# Fitting a nanobody to a ferritin-like diiron protein

A helical surface that mixes greasy side chains with charged ones poses a two-part problem. A binder has to cover the hydrophobic groups closely without stranding the nearby charges away from water. Here the target is a ferritin-like diiron domain-containing protein, and the binder is a nanobody (VHH) of 112 residues.

Target sequence: MKDLKGTKTEKNLMEAFAGESQARNKYTYFASKAKKEGYEQIASIFLETAENEKEHAKLHFKKLEGIGNTIDNLKAAAAGENFEWTEMYPRMAKDAREEGFEEIAKMFEGIAEIEKGHEARYQKLLKI

Starting nanobody: EVQLVESGGGLVQAGGSLRLSCVASGISIFMSFLAWYRQPPGNERDWVATIHMINIYYADSVKGRFTVSRDNAKNTLYLQMNSLEPEDTATYYCWDYRNRIWGQGTLVTVSS

Here is the predicted structure of the unmutated complex.
């Protein structure tokens, strides 16, 4: 296994990780709906499939060397939370408000505040 | 030790183009969470763009004019700046979210 840097395989692994991660989440929401409608077996199939997609995503992420030791992972998590609350969600909220989607703008702002708390928690853990 | 070194700044006429580089050492940009920021004279640092995995995000003020890319083999992050305007005059910095390290910056001056 050689260096993935700059290869099509690197890019394909990143895309696959993103797609499998999204599918996994969507299937858990589909399962919740199926259960509410009384389709317990269909709900179970969605959950089973979601678990498979989670495992597929993990395989891709491991090939990308995305999982380090716990300190590395805390730094990665804190970095993601910092970007989301400082830049991403505030910009998205601004755009939503300018376009007249006030409820969505408030949702983005609320999520940003939660992510700020998440970063603070991860930074605190890095000091232990 | 993690270090980020920006280069490629200079004087350019309005409407022109310039490509900035940020060479990383002590980290691999393979899975890096990196950004470009800029600090206009007398102002605070403004976010320009962020790259993480396949995702690239841009500030509204630069969308369509600036492009972020990376060359993993050279461990380098790029900012291609097109259609430059005087308002783009600033010192440009790269930022590593994970290690919380700034580069020293490279000055871009856009004259009218």
């Amino acid at each position: 296994m050689k260096d993935l840097k700059g290869t099509k395989t690197e890019k394909n692994l990143m895309e696959a990780f993103a797609g499998e991660s999204q599918a996994r989440n969507k299937y858990t929401y589909f399962a919740s709906k199926a259960k509410k409608e009384g389709y317990e077996q269909i709900a179970s199939i969605f959950l089973e499939t979601a678990e498979n997609e989670k495992e597929h995503a993990k395989l891709h992420f491991k090939k990308l060397e995305g999982i380090g030791n716990t300190i590395d992972n805390l730094k990665a998590a804190a970095a993601g939370e910092n970007f989301e609350w400082t830049e991403m969600y505030p910009r998205m909220a601004k755009d939503a408000r300018e376009e007249g989607f006030e409820e969505i703008a408030k949702m983005f702002e609320g999520i940003a505040e939660i992510e700020k708390g998440h970063e603070a928690r991860y930074q605190k853990l890095l000091k232990i | 030790e993690v270090q980020l070194v920006e280069s490629g700044g200079g004087l350019v006429q309005a409407g022109g183009s310039l490509r900035l580089s940020c060479v990383a050492s002590g980290i691999s940009i393979f899975m890096s969470f990196l950004a470009w920021y800029r600090q206009p004279p007398g102002n605070e640092r403004d976010w320009v763009a962020t790259i993480h995995m396949i995702n690239i995000y841009y500030a509204d003020s630069v969308k369509g004019r600036f492009t972020v890319s990376r060359d993993n083999a050279k461990n380098t992050l790029y900012l291609q700046m097109n259609s430059l305007e005087p308002e783009d005059t600033a010192t440009y910095y790269c930022w590593d979210y994970r290690n919380r390290i700034w580069g020293q910056g490279t000055l871009v001056t856009v004259s009218s």

Every structure and effect described here comes from computational prediction, not measurement. Residues are numbered sequentially along each chain, not by an antibody scheme. Mutations are always in the nanobody, and each variant is built on and compared with the incumbent, the best design so far.

## Y97T

Y97 in CDR3 rests against target A79 and F83. The Y97T variant's affinity probably sinks far below the incumbent's, so tyrosine stays. The complex can no longer be modelled with confidence. Threonine is likely too small to replace a broad aromatic ring over this hydrophobic patch.

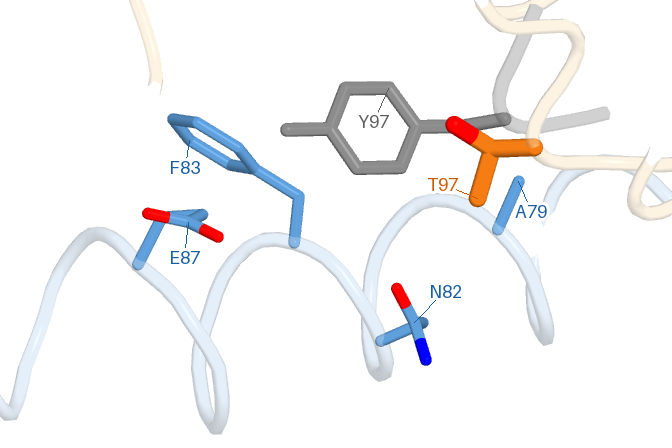
Y97T near target A79, F83 and E87, with the old side chain gray, the new one orange and target residues blue. Each close-up shows one of several predicted models, with close polar atoms joined by dashes; the discussion ignores those that don't recur across predictions.

## T50I

T50 in CDR2 also lies against target F83. Under T50I, the interface is predicted to become much weaker, and the mutation is dropped. No reliable binding arrangement emerges. Although isoleucine seems a natural partner for phenylalanine, threonine's hydroxyl or exact shape may matter more than added hydrophobicity.

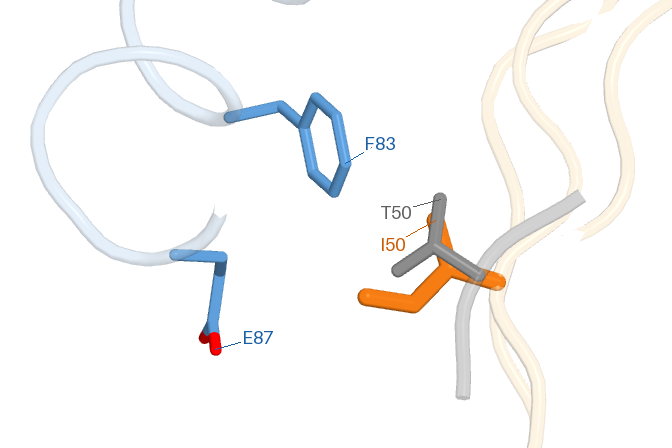
T50I beside target F83 and E87.

## Y57F and Y58I

In CDR2, Y57 covers target F83 and M88, while Y58 only grazes target R91. At first pass, the pair seems to hurt predicted binding, and neither is kept. The nanobody's placement becomes uncertain. Losing the hydroxyl at 57 or the ring at 58 could be responsible.

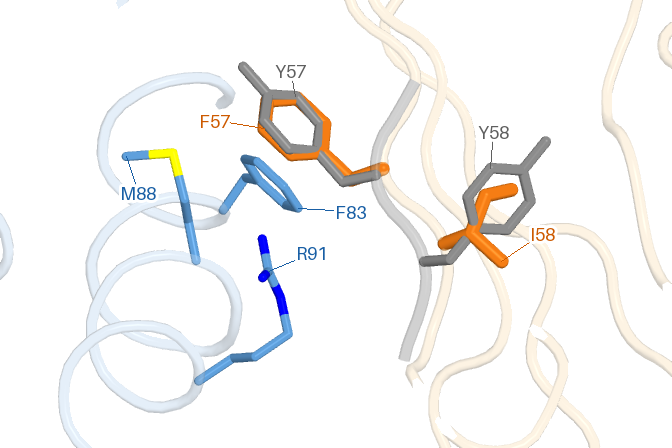
Y57F and Y58I with target F83, M88 and R91.

## I54Y and Y57R

I54 in CDR2 contacts target M14 and E15, and Y57 contacts target F83 and M88. For binding, I54Y with Y57R is expected to be very harmful, so the incumbent stands. The model finds no convincing complex. Arginine brings charge to a greasy patch and tyrosine adds bulk at 54, and either may be at fault.

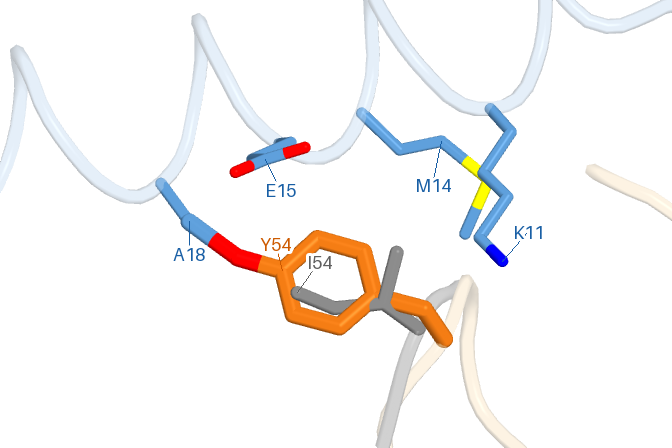
I54Y near target K11, M14, E15 and A18.

## I54F and R100H

I54 sits on target M14 and E15, while R100 in CDR3 forms a salt bridge with target E119. This variant's affinity probably falls well below the incumbent's, and it is discarded. Its docking is unresolved. Histidine, shorter and mostly uncharged, is unlikely to sustain the salt bridge, though the ring at 54 may also fit poorly.

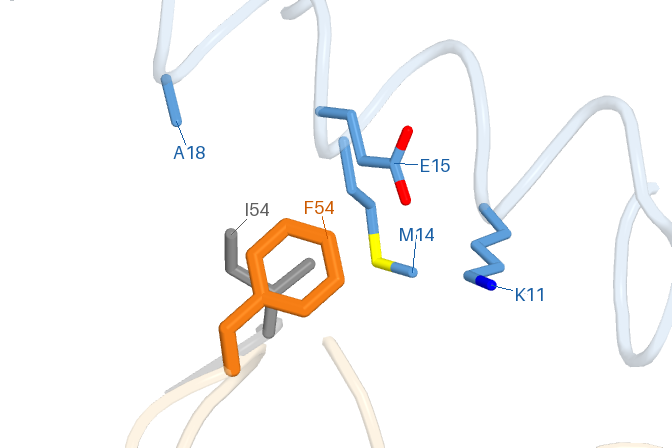
I54F near target K11, M14, E15 and A18.

## S28W and R98T

S28 in CDR1 just brushes target K5, and R98 in CDR3 lies against target K75. Under these mutations, the modelled interface becomes much stronger, and the variant is the new incumbent.

W28 reaches target L64 and E65, T98 keeps the K75 contact, and nanobody D60 gains a salt bridge to target K94. Tryptophan plausibly buries surface that serine cannot reach, while threonine removes a positive charge beside a lysine. The two effects cannot be separated here.

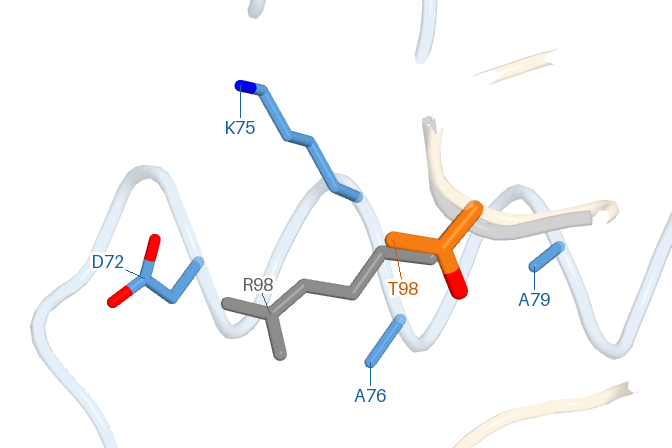
R98T among target D72, K75, A76 and A79.

## M31N

In the incumbent, M31 in CDR1 touches target F61 and G66. A quick look at the prediction suggests that M31N helps binding, so it is carried forward. N31 makes only glancing contact with G66, but nanobody W28 gains contact with target G68. The shorter, polar side chain may let CDR1 settle against this target loop. A residue can thus touch less while the design improves.

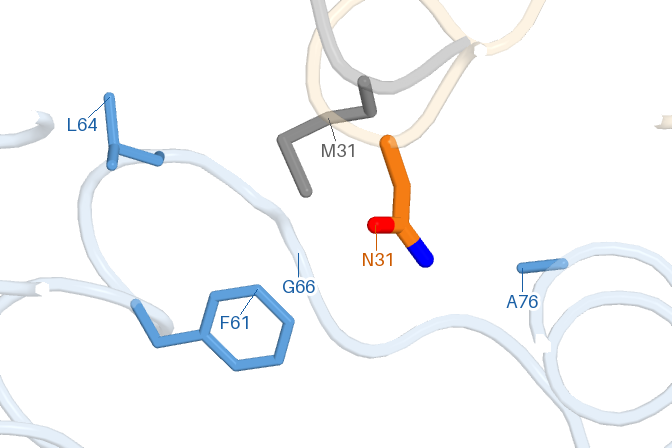
M31N with target F61, L64, G66 and A76.

## F30I and Y58K

F30 in CDR1 contacts target M14, L64 and G66, while Y58 skims target R91. For binding, F30I with Y58K is predicted to be beneficial, and both join the incumbent.

I30 keeps M14 and L64 but releases G66, whose backbone now hydrogen-bonds to nanobody N31. Nanobody M53 gains target F61 and nanobody A73 gains target K5, although the salt bridge from D60 to target K94 disappears. K58 remains peripheral. The smaller residue at 30 may make room for its neighbours, but its contribution is not isolated.

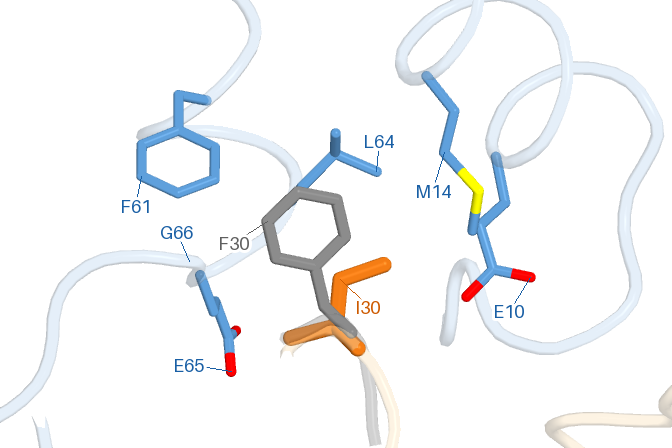
F30I among target M14, F61, L64 and G66.

## I29Q and T98M

I29 in CDR1 hardly reaches target K5, and T98 rests on target K75. This variant's affinity probably stays about level with the incumbent's, which is retained.

Q29 hydrogen-bonds to target D72, M98 adds target A76, and nanobody N31 picks up target F61. However, W28 loses its hydrogen bond to the target E65 backbone and its packing on target G66 and I67. The gains and losses appear to cancel.

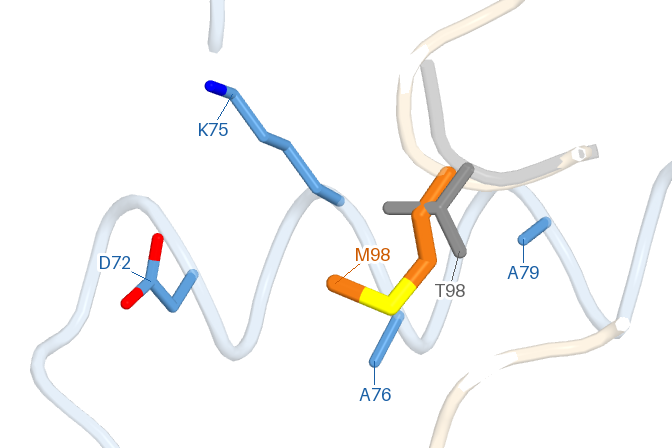
T98M among target D72, K75, A76 and A79.

## W28V and I54W

W28 hydrogen-bonds to the backbone of target E65 and lies across target G66, I67, G68 and D72. I54 contacts target M14 and E15. Under W28V and I54W, the interface is computed to become far weaker, and both are rejected.

V28 holds no lasting contact, and nanobody N31 leaves target A76. W54 reaches target M14, F17 and A18, and nanobody I30 gains target E10. Losing the indole, with its flat face and hydrogen-bond donor, is a likely cause, though W54 may share the blame.

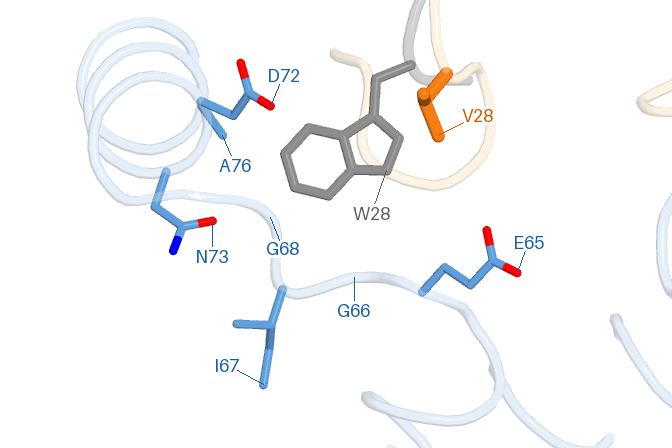
W28V by target E65, G66, I67, G68 and D72.

## I30L and Y97W

I30 touches target M14 and L64, and Y97 touches target A79 and F83. On a first reading, the pair seems to hurt predicted binding badly, so the incumbent is unchanged.

Both new residues keep those partners. L30 adds target E10, and W97 adds target N82 and E87, while nanobody N31 loses target A76. These contacts do not readily explain so large a drop, and touching more residues need not mean fitting better.

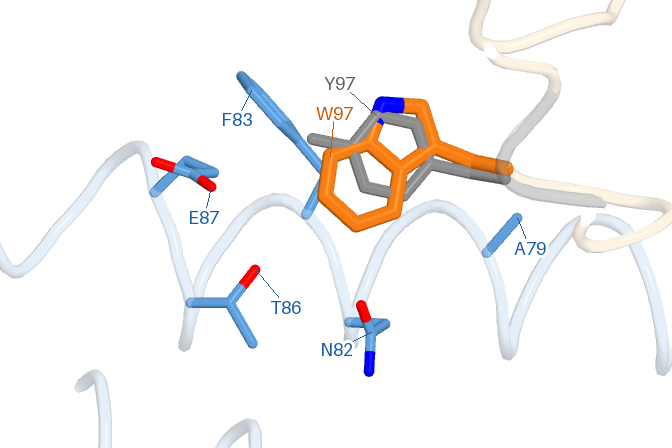
Y97W beside target A79, N82, F83 and E87.

## F33N and I54V

F33 in CDR1 covers target A79, G80 and F83, while I54 meets target M14 and E15. For binding, this combination is predicted to be severely harmful and is set aside. No trustworthy pose remains. Small alanine and glycine residues leave a flat patch that probably suits a ring better than a polar amide, although trimming position 54 may contribute.

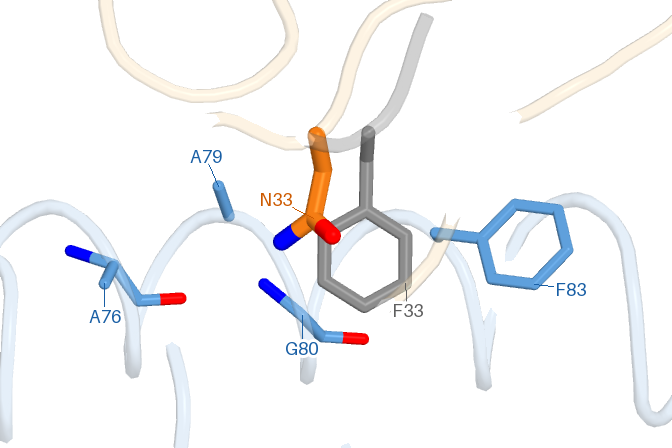
F33N facing target A76, A79, G80 and F83.

## Y57H and T98R

Y57 lies on target F83 and M88, and T98 on target K75. The variant's affinity probably drops far below the incumbent's, and neither mutation is adopted. The model cannot place the nanobody securely. Histidine offers a smaller, more polar ring, while arginine restores a positive charge beside K75. Both could carry a cost.

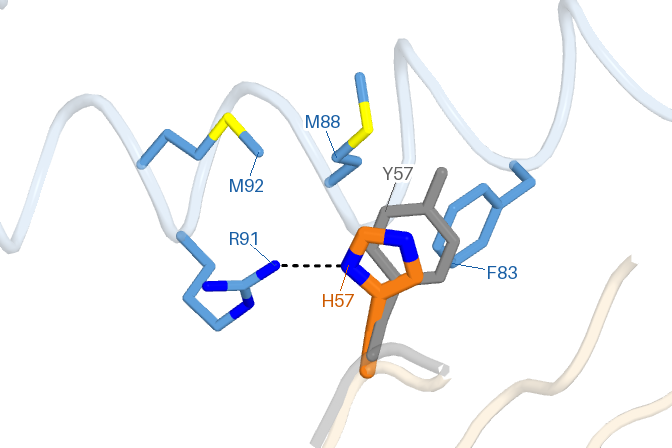
Y57H near target F83, M88 and R91.

## T50Y and Y57G

T50 and Y57 both contact target F83, and Y57 also reaches target M88. Under T50Y and Y57G, the interface is expected to weaken sharply, so the incumbent holds.

Y50 still touches F83, but G57 has no stable contact. In the nanobody framework, Y37 loses its hydrogen bond to target E87, and W47 loses F83. A ring at 50 apparently cannot stand in for the one at 57, and may itself displace neighbours.

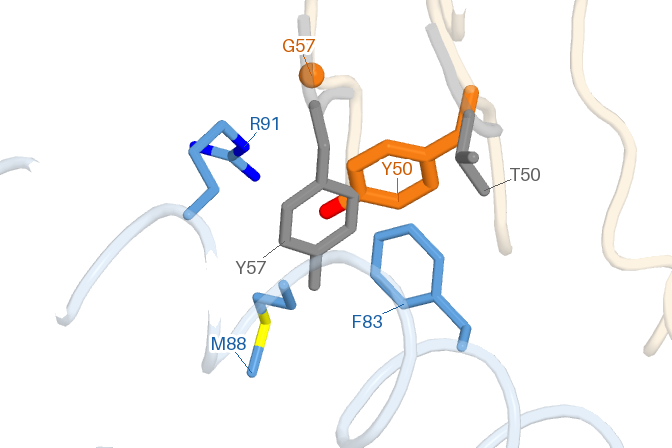
T50Y and Y57G with target F83, M88 and R91.

## I30W

I30 nestles against target M14 and L64. In brief, I30W seems to hurt modelled binding, and isoleucine stays. W30 keeps both partners, adds target F61 and hydrogen-bonds to the L64 backbone. Yet nanobody W28 loses its hydrogen bond to target E65 and its contacts with target G66 and I67. The added bulk probably pushes W28 out of a more valuable position.

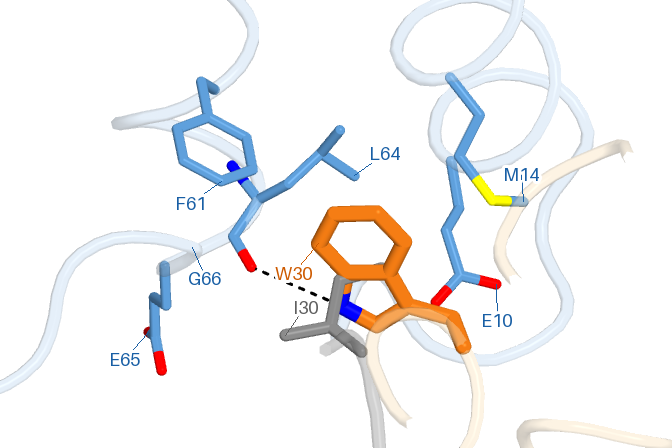
I30W among target M14, F61, L64 and G66.

## T50A

T50 sits against target F83. For binding, T50A is computed to be harmful, and threonine is kept. A50 still touches F83, and nanobody I29 and R100 gain target K5 and a hydrogen bond to the target A78 backbone, respectively. Meanwhile, nanobody N31 loses target A76 and nanobody W47 loses target R91. Since isoleucine also fares poorly, threonine's particular size and polarity seem to matter.

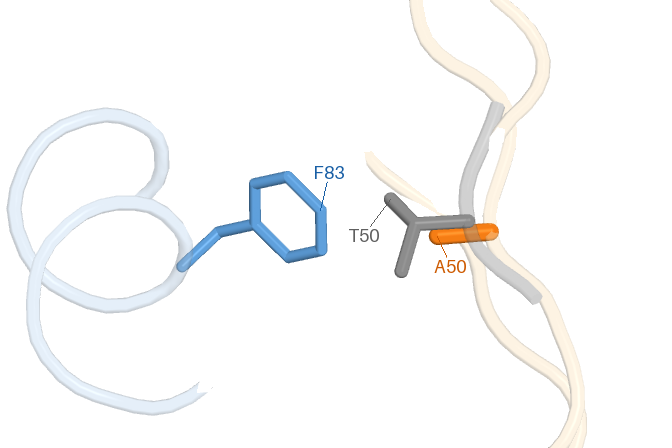
T50A beside target F83.

## The resulting design

The best design carries S28W, F30I, M31N, Y58K and R98T. Its interface is modelled with confidence, and it is predicted to bind far better than the starting nanobody.

Final nanobody: EVQLVESGGGLVQAGGSLRLSCVASGIWIINSFLAWYRQPPGNERDWVATIHMINIYKADSVKGRFTVSRDNAKNTLYLQMNSLEPEDTATYYCWDYTNRIWGQGTLVTVSS

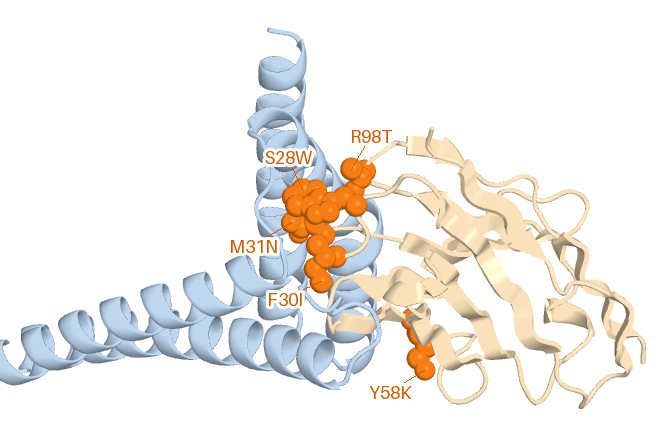
The whole final complex, with the target pale blue, the nanobody pale orange and side chains that differ from the start as orange spheres.

## What this target wants

The predictions favor an aromatic enclosure around target F83, built from nanobody F33, W47, Y57 and Y97, with threonine at 50. Every variant that alters 33, 50, 57 or 97 fares worse, although only Y97T, T50I and T50A are tested alone.

Along the target loop from E65 to G68, they favor tryptophan at nanobody position 28 and a short polar residue at 31, both hydrogen-bonding to the backbone. Around target M14, they favor isoleucine at nanobody positions 30 and 54, though 54 is only ever changed alongside another position.

Among the charges, the favored design has neutral threonine at 98 beside target K75 and arginine at 100 paired with target E119. The predictions argue against shrinking the central rings, putting charge on the hydrophobic patch, and adding bulk that gains contacts at the expense of nanobody W28.